# Mutating a nanobody against the endoribonuclease YoeB

The starting design is a 121-residue nanobody against YoeB from Oribacterium sinus.

Target sequence: MYELKFTKQASKDYKKALQSNLKDIFEKILDELEQNPYQPPTEKLLGYPIPTFSKRVNIKHRIVYNVDNENNVVKILSMWSHYETI

Starting nanobody: QVQLQESGGGLVQAGGSLRLSCAASGRIKRIYLMGWYRQAPGKERELVATIFSDGDIDYADSVRGRFTIARDNAKNTVYLQMNSLNPEDTAVYYCNALVEGEDDDLVDKYWGQGTQVTVSS

Modelled complex:
């Protein structure tokens, strides 16, 4: 089991997610991350100092997170990323 | 650390009312949201109502017009006023919060232990 922690940006994104028609999908993905942040499908993002990944929510949105295996923490960096912006 | 404590559950006849409370305590810098989920036997947990730090409020369609969420900022407490209750509202109700503690810059998701609401016909 991993503990989820959120950046301030991710906390603001959480509101947008809950106010959308995608709220159930977001909540399900967060539950999956608590169980296993490495479970496919997920995309590893290059160029980060610690292992950082992206899980797709739909064609427009993704959840970006990194994993601290020493402390069993998943840090959610953003939850409302536009497909065209990173 | 932050703790959430629910109260106010119980048994009520259909058409009746109950008011749930949830108090957040501990080293709290900021609360981004507080809300209520519920889980009936054999069903998935569902979002019932959320109040955000800017005052926005959302309700599940199944409770809109019957339930009211409100927050007392001085007490870090959220209330759920449940009117016109029917047997389908029977569930364990969980308080939820997204809270920034005073000890770090990260925001955590907290849950209460749940309070039982039973609506008899």
């Amino acid at each position: 089991m991993y503990e989820l922690k959120f950046t301030k940006q991710a906390s603001k994104d959480y509101k947008k997610a809950l106010q959308s028609n995608l709220k159930d999908i977001f909540e399900k993905i967060l539950d999956e991350l608590e169980q296993n942040p490495y479970q496919p499908p997920t995309e590893k993002l290059l160029g980060y100092p610690i292992p950082t990944f992206s899980k797709r929510v739909n064609i427009k949105h993704r959840i970006v997170y990194n994993v601290d295996n020493e402390n069993n923490v998943v840090k959610i960096l953003s939850m409302w990323s536009h497909y065209e912006t990173i | 650390q932050v703790q959430l404590q629910e109260s106010g559950g119980g048994l009520v006849q259909a058409g009746g009312s109950l008011r749930l409370s949830c108090a957040a305590s501990g080293r709290i810098k900021r609360i981004y949201l507080m809300g209520w989920y519920r889980q009936a036997p054999g069903k998935e947990r569902e979002l019932v109502a959320t109040i955000f730090s800017d005052g926005d409020i959302d309700y599940a369609d199944s409770v809109r017009g019957r339930f009211t969420i409100a927050r007392d900022n001085a007490k870090n407490t959220v209330y759920l006023q449940m009117n016109s209750l029917n047997p389908e509202d029977t569930a364990v109700y969980y308080c939820n919060a997204l809270v920034e503690g005073e000890d770090d810059d990260l925001v955590d998701k907290y849950w209460g232990q749940g309070t039982q609401v039973t609506v008899s016909s």

Every structure and binding effect described here is computed, not measured. Numbering runs sequentially along each chain and follows no antibody scheme.

The binder's CDR3 lies along a target strand, where Val107 pairs backbone to backbone with target Phe6, Leu106 rests on target Lys5 and Lys75, and Asp108 forms a salt bridge with that same Lys5. Binder Leu98 packs against target Phe6, Ser11 and Tyr14. CDR2 covers a target helix, with Phe52, Asp54 and Asp56 gathered around target Lys15.

## Candidate 1: Val107Tyr

With Val107Tyr in place, the binder is predicted to outperform the starting design, and it becomes the running best. Tyrosine keeps the backbone bond to target Phe6 and the packing on Ser11, though it no longer packs on Phe6. The benefit may be indirect: binder Tyr32 gains a hydrogen bond to the target Ser11 backbone, binder Leu33 meets target Tyr14, and binder Lys29 leaves the like-charged target Lys8.

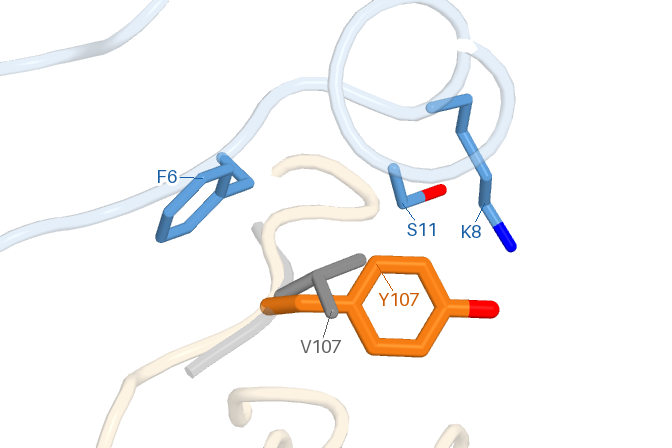
Val107Tyr beside target Phe6, Lys8 and Ser11, with the old side chain gray, the new one orange and target residues blue. Dashes in these pictures mark polar contacts in a single prediction; some don't hold up in repeat predictions, and the text doesn't count them.

## Candidate 2: Phe52Tyr + Asp58Glu + Tyr107Phe

On the matter of Phe52Tyr + Asp58Glu + Tyr107Phe, predicted binding suffers, and the set is dropped. Tyr52 keeps target Lys15 but loses Leu18. Glu58 trades packing on target Gln19 for a salt bridge with Lys23, while Phe107 retains the backbone pairing and adds contact with target Lys8. Lost hydrophobic contact may matter, but no single mutation can be blamed.

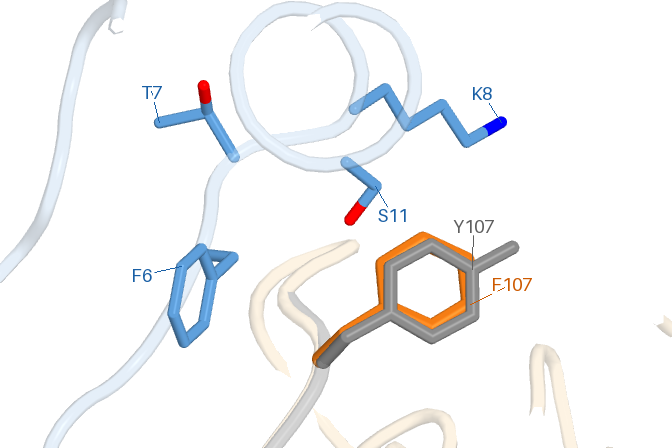
Tyr107Phe with target Phe6, Thr7, Lys8 and Ser11.

## Candidate 3: Asp54Ser

For this binder, Asp54Ser is binding-neutral in the model, so aspartate stays. The CDR2 salt bridge to target Lys15 becomes a hydrogen bond. A small polar partner seems sufficient, perhaps because binder Asp56 offers a negative charge nearby.

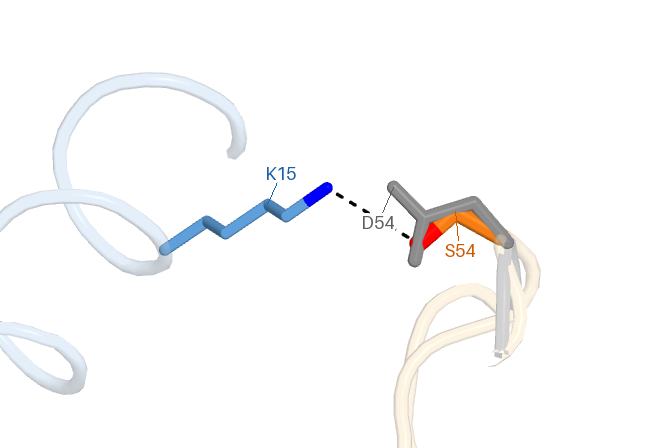
Asp54Ser next to target Lys15.

## Candidate 4: Leu98Met

When Leu98Met is introduced into the running best, computed binding holds steady, and leucine is retained. Methionine covers target Phe6 and Tyr14 as leucine does, and also reaches Ser11. Either flexible hydrophobic side chain appears to suit this aromatic patch.

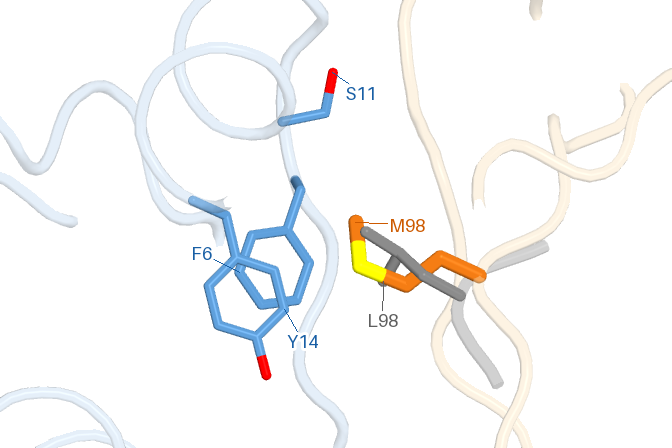
Leu98Met among target Phe6, Ser11 and Tyr14.

## Candidate 5: Asp105Thr

With Asp105Thr in place, the binder outperforms the running best in the prediction and replaces it. Both side chains only graze target Phe6, Thr7 and Lys8, so local contacts do not explain the gain. Farther away, binder Arg45 and Lys109 form salt bridges with target Glu34, and Lys109 loses its hydrogen bond to target Tyr14.

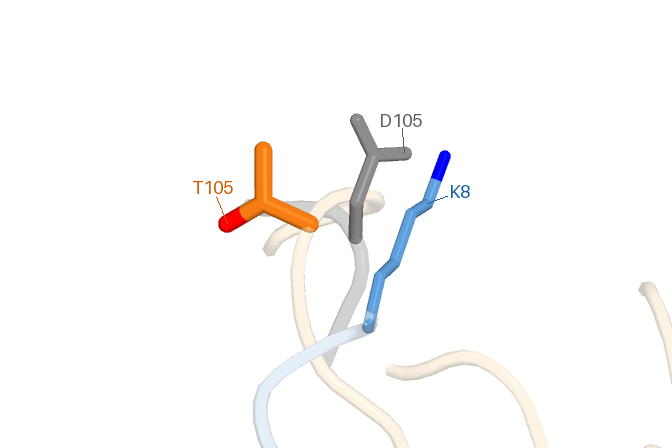
Asp105Thr near target Lys8.

## Candidate 6: Tyr32Glu + Thr50Ile + Lys109Arg

As for Tyr32Glu + Thr50Ile + Lys109Arg, modelled binding is essentially unaffected, and none is kept. Glu32 gives up the tyrosine's hold on target Ser11, and Ile50 hardly reaches target Leu18, just like threonine. Arg109 bonds to target Tyr14 and spreads its salt bridges over Glu27, Asp31 and Glu34, but loses the backbone pairing with Leu4. Gains and losses may cancel.

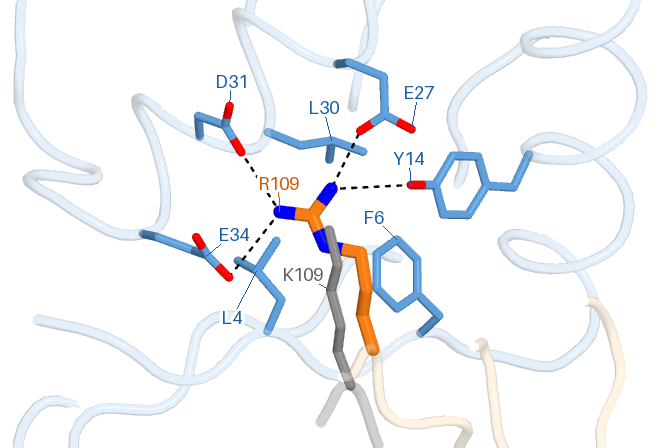
Lys109Arg with target Leu4, Phe6, Tyr14, Glu27, Leu30, Asp31 and Glu34.

## Candidate 7: Lys109Asn

Lys109Asn is predicted to be binding-neutral for this binder and is not adopted. Asparagine preserves the backbone bond to target Leu4 and the packing on Leu4 and Phe6, while a hydrogen bond replaces the salt bridge to Glu34. Positive charge therefore looks dispensable at this CDR3 position.

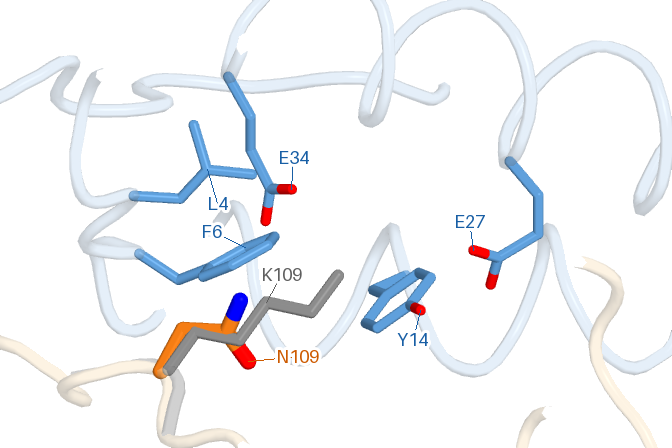
Lys109Asn with target Leu4, Phe6, Tyr14, Glu27 and Glu34.

## Candidate 8: Asp54Pro

When Asp54Pro enters the running best, predicted binding declines, so aspartate remains. The salt bridge to target Lys15 disappears with nothing lasting in its place, and binder Asp56 stops packing on that lysine. Unlike serine, proline has no polar side chain to offer, and its rigid ring may also distort the CDR2 turn.

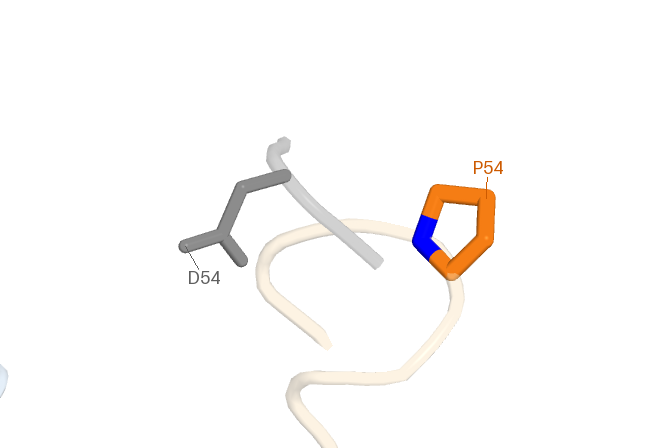
Asp54Pro, with the old binder laid onto the new pose and no target residue close enough to be drawn.

## Candidate 9: Asp58Ala + Leu98Ile + Tyr107Phe

With Asp58Ala + Leu98Ile + Tyr107Phe in place, the binder is expected to underperform the running best, which stands. Ala58 loses target Gln19 and only brushes Leu18. Ile98 and Phe107 keep their predecessors' contacts, yet binder Leu33 and Tyr37 both let go of target Tyr14. Phe107 also appears in the weaker candidate 2, but its own effect is not isolated in either.

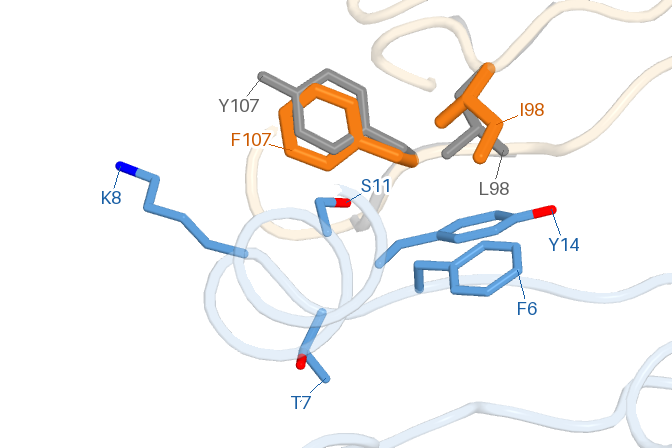
Tyr107Phe and Leu98Ile with target Phe6, Thr7, Lys8, Ser11 and Tyr14.

## Candidate 10: Leu33Met

In the case of Leu33Met, computed binding is about the same, and leucine stays. Both side chains pack from CDR1 onto target Tyr14, suggesting that the ring accepts either hydrophobic shape.

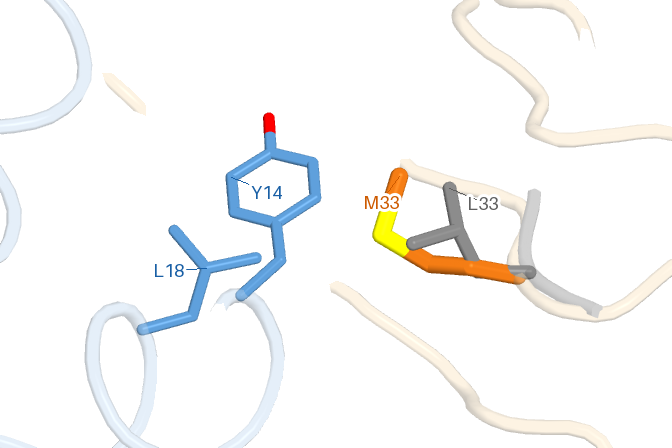
Leu33Met beside target Tyr14 and Leu18.

## Candidate 11: Asp108Thr

For this binder, Asp108Thr helps predicted binding and joins the running best. Aspartate forms a salt bridge with target Lys5, but its place on the strand is also near the acidic Glu3. Threonine hydrogen-bonds to Lys5 and packs on both residues. A neutral side chain plausibly suits these opposite charges, and threonine's branched shape generally favors strand geometry.

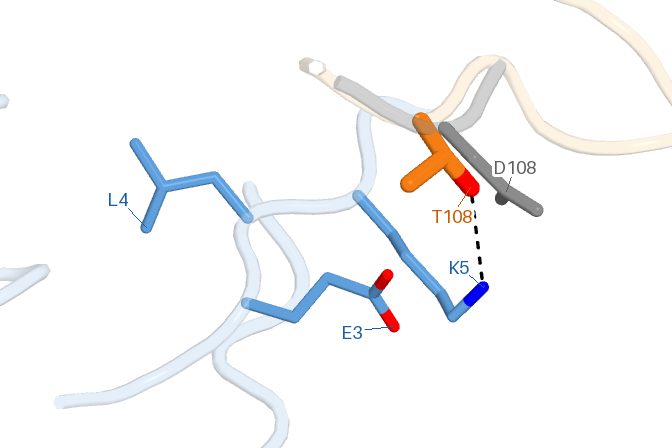
Asp108Thr against target Glu3, Leu4 and Lys5.

## Candidate 12: Thr108Tyr

When Thr108Tyr is introduced, modelled binding declines sharply, and threonine is retained. Tyrosine still packs on target Lys5 and hydrogen-bonds to it, but contact with Glu3 is gone. That seems a small change for so large a drop, so the ring may also fit poorly here. Being neutral and carrying a hydroxyl is apparently not enough.

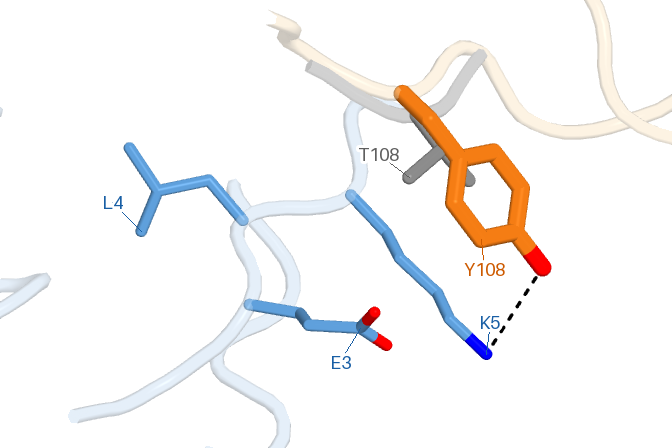
Thr108Tyr against target Glu3, Leu4 and Lys5.

## Candidate 13: Leu106Arg

With Leu106Arg in place, the binder is predicted to fall far short of the running best and is set aside. Leucine lies across target Lys5, Thr7 and Lys75. Arginine leaves both lysines for Thr7 and Lys8 and makes a backbone bond to target Phe6, while binder Glu100, Asp104 and Tyr107 lose contacts with target Lys8. Positive charge among these lysines probably unsettles the loop.

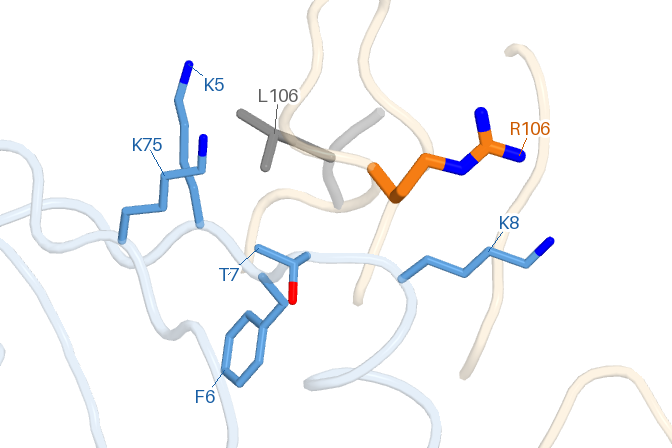
Leu106Arg with target Lys5, Phe6, Thr7, Lys8 and Lys75.

## Candidate 14: Leu33Arg + Tyr107Gln + Thr108Ser

On the matter of Leu33Arg + Tyr107Gln + Thr108Ser, predicted binding suffers badly, and the running best is unchanged. Arg33 still packs on target Tyr14 and adds a hydrogen bond. Gln107, however, loses the backbone pairing with target Phe6 and moves onto Lys5, while Ser108 loses target Glu3 and Lys5. CDR3 seems to slip along the strand, though the cause cannot be assigned to one mutation.

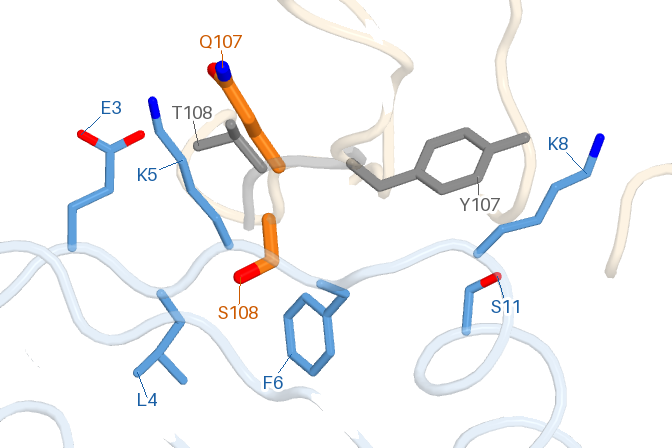
Tyr107Gln and Thr108Ser with target Glu3, Leu4, Lys5, Phe6, Lys8 and Ser11.

## Candidate 15: Leu106Asp

For this binder, Leu106Asp is computed to be binding-neutral, so leucine stays. Aspartate gives up packing on target Lys5 and Thr7, but touches Phe6 and forms a salt bridge with Lys75. Charge attraction may compensate for the lost packing, consistent with arginine faring so poorly at the same position.

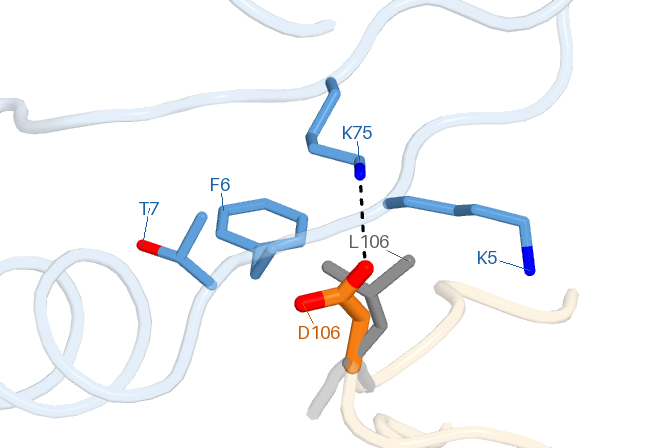
Leu106Asp with target Lys5, Phe6, Thr7 and Lys75.

## Candidate 16: Asp58Val + Glu102Pro + Lys109Leu

When Asp58Val + Glu102Pro + Lys109Leu is introduced, predicted binding improves, and all three are carried forward. Val58 replaces a hydrogen bond to target Gln19 with packing across Leu18, Gln19 and Lys23. Position 102 has no persistent target contact before or after. Leu109 keeps its backbone bond and packing with target Leu4, but sheds Phe6, Tyr14 and Glu27. Broader packing at 58 is a plausible contributor, though none of the mutations is tested alone.

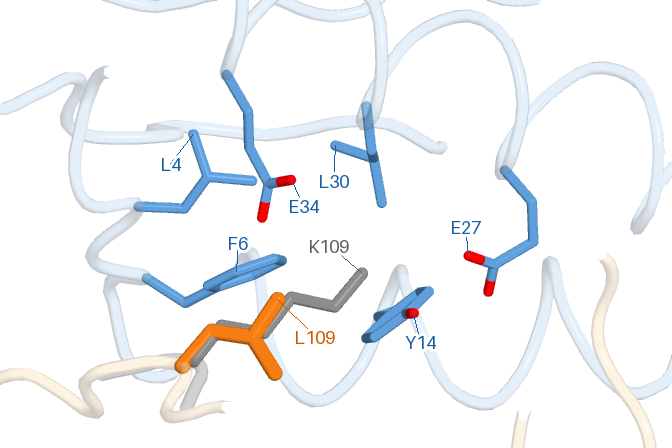
Lys109Leu with target Leu4, Phe6, Tyr14, Glu27, Leu30 and Glu34.

## The resulting design

Candidate 16 is the overall best, carrying Asp58Val + Glu102Pro + Asp105Thr + Val107Tyr + Asp108Thr + Lys109Leu. It is predicted to bind far better than the starting design, with a confidently modelled interface.

Final nanobody: QVQLQESGGGLVQAGGSLRLSCAASGRIKRIYLMGWYRQAPGKERELVATIFSDGDIVYADSVRGRFTIARDNAKNTVYLQMNSLNPEDTAVYYCNALVEGPDDTLYTLYWGQGTQVTVSS

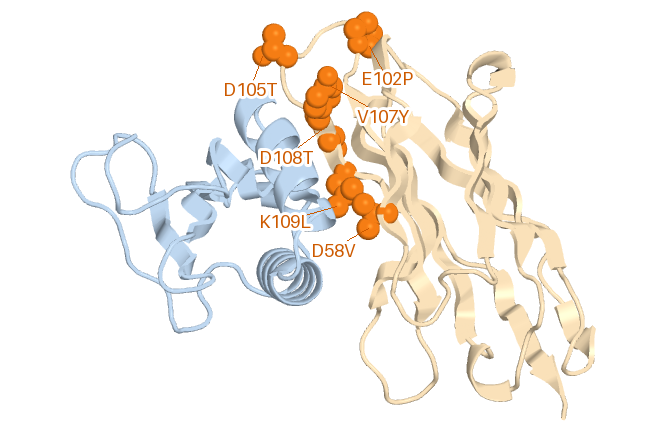
The whole final complex, with the target pale blue, the binder pale orange and side chains that differ from the start as orange spheres.

## What YoeB wants from a binder

The predictions favor a CDR3 paired along the target strand, with binder 107 bonded to the backbone of target Phe6 and binder 109 to that of Leu4. Tyrosine is preferred over valine at 107. Position 108 does best with a compact threonine spanning target Glu3 and Lys5, and 106 accepts leucine or aspartate against the target's lysines. Position 109 needs no charge, and threonine is favored at 105 for unclear reasons.

On the helical face, the models favor leucine or methionine at binder 33 and 98, against target Tyr14 and Phe6, and a small polar partner for target Lys15 at binder 54. Binder Phe52 and Val58 cover target Leu18, although valine is supported only in combination. Framework Tyr37, Glu44, Arg45 and Trp111 add polar contacts to the target's Glu27 to Glu34 stretch, but are not themselves varied.

The predictions argue against arginine at binder 106, a bulky tyrosine at 108, proline at 54, and combinations that pull CDR3 out of its pairing with the target strand.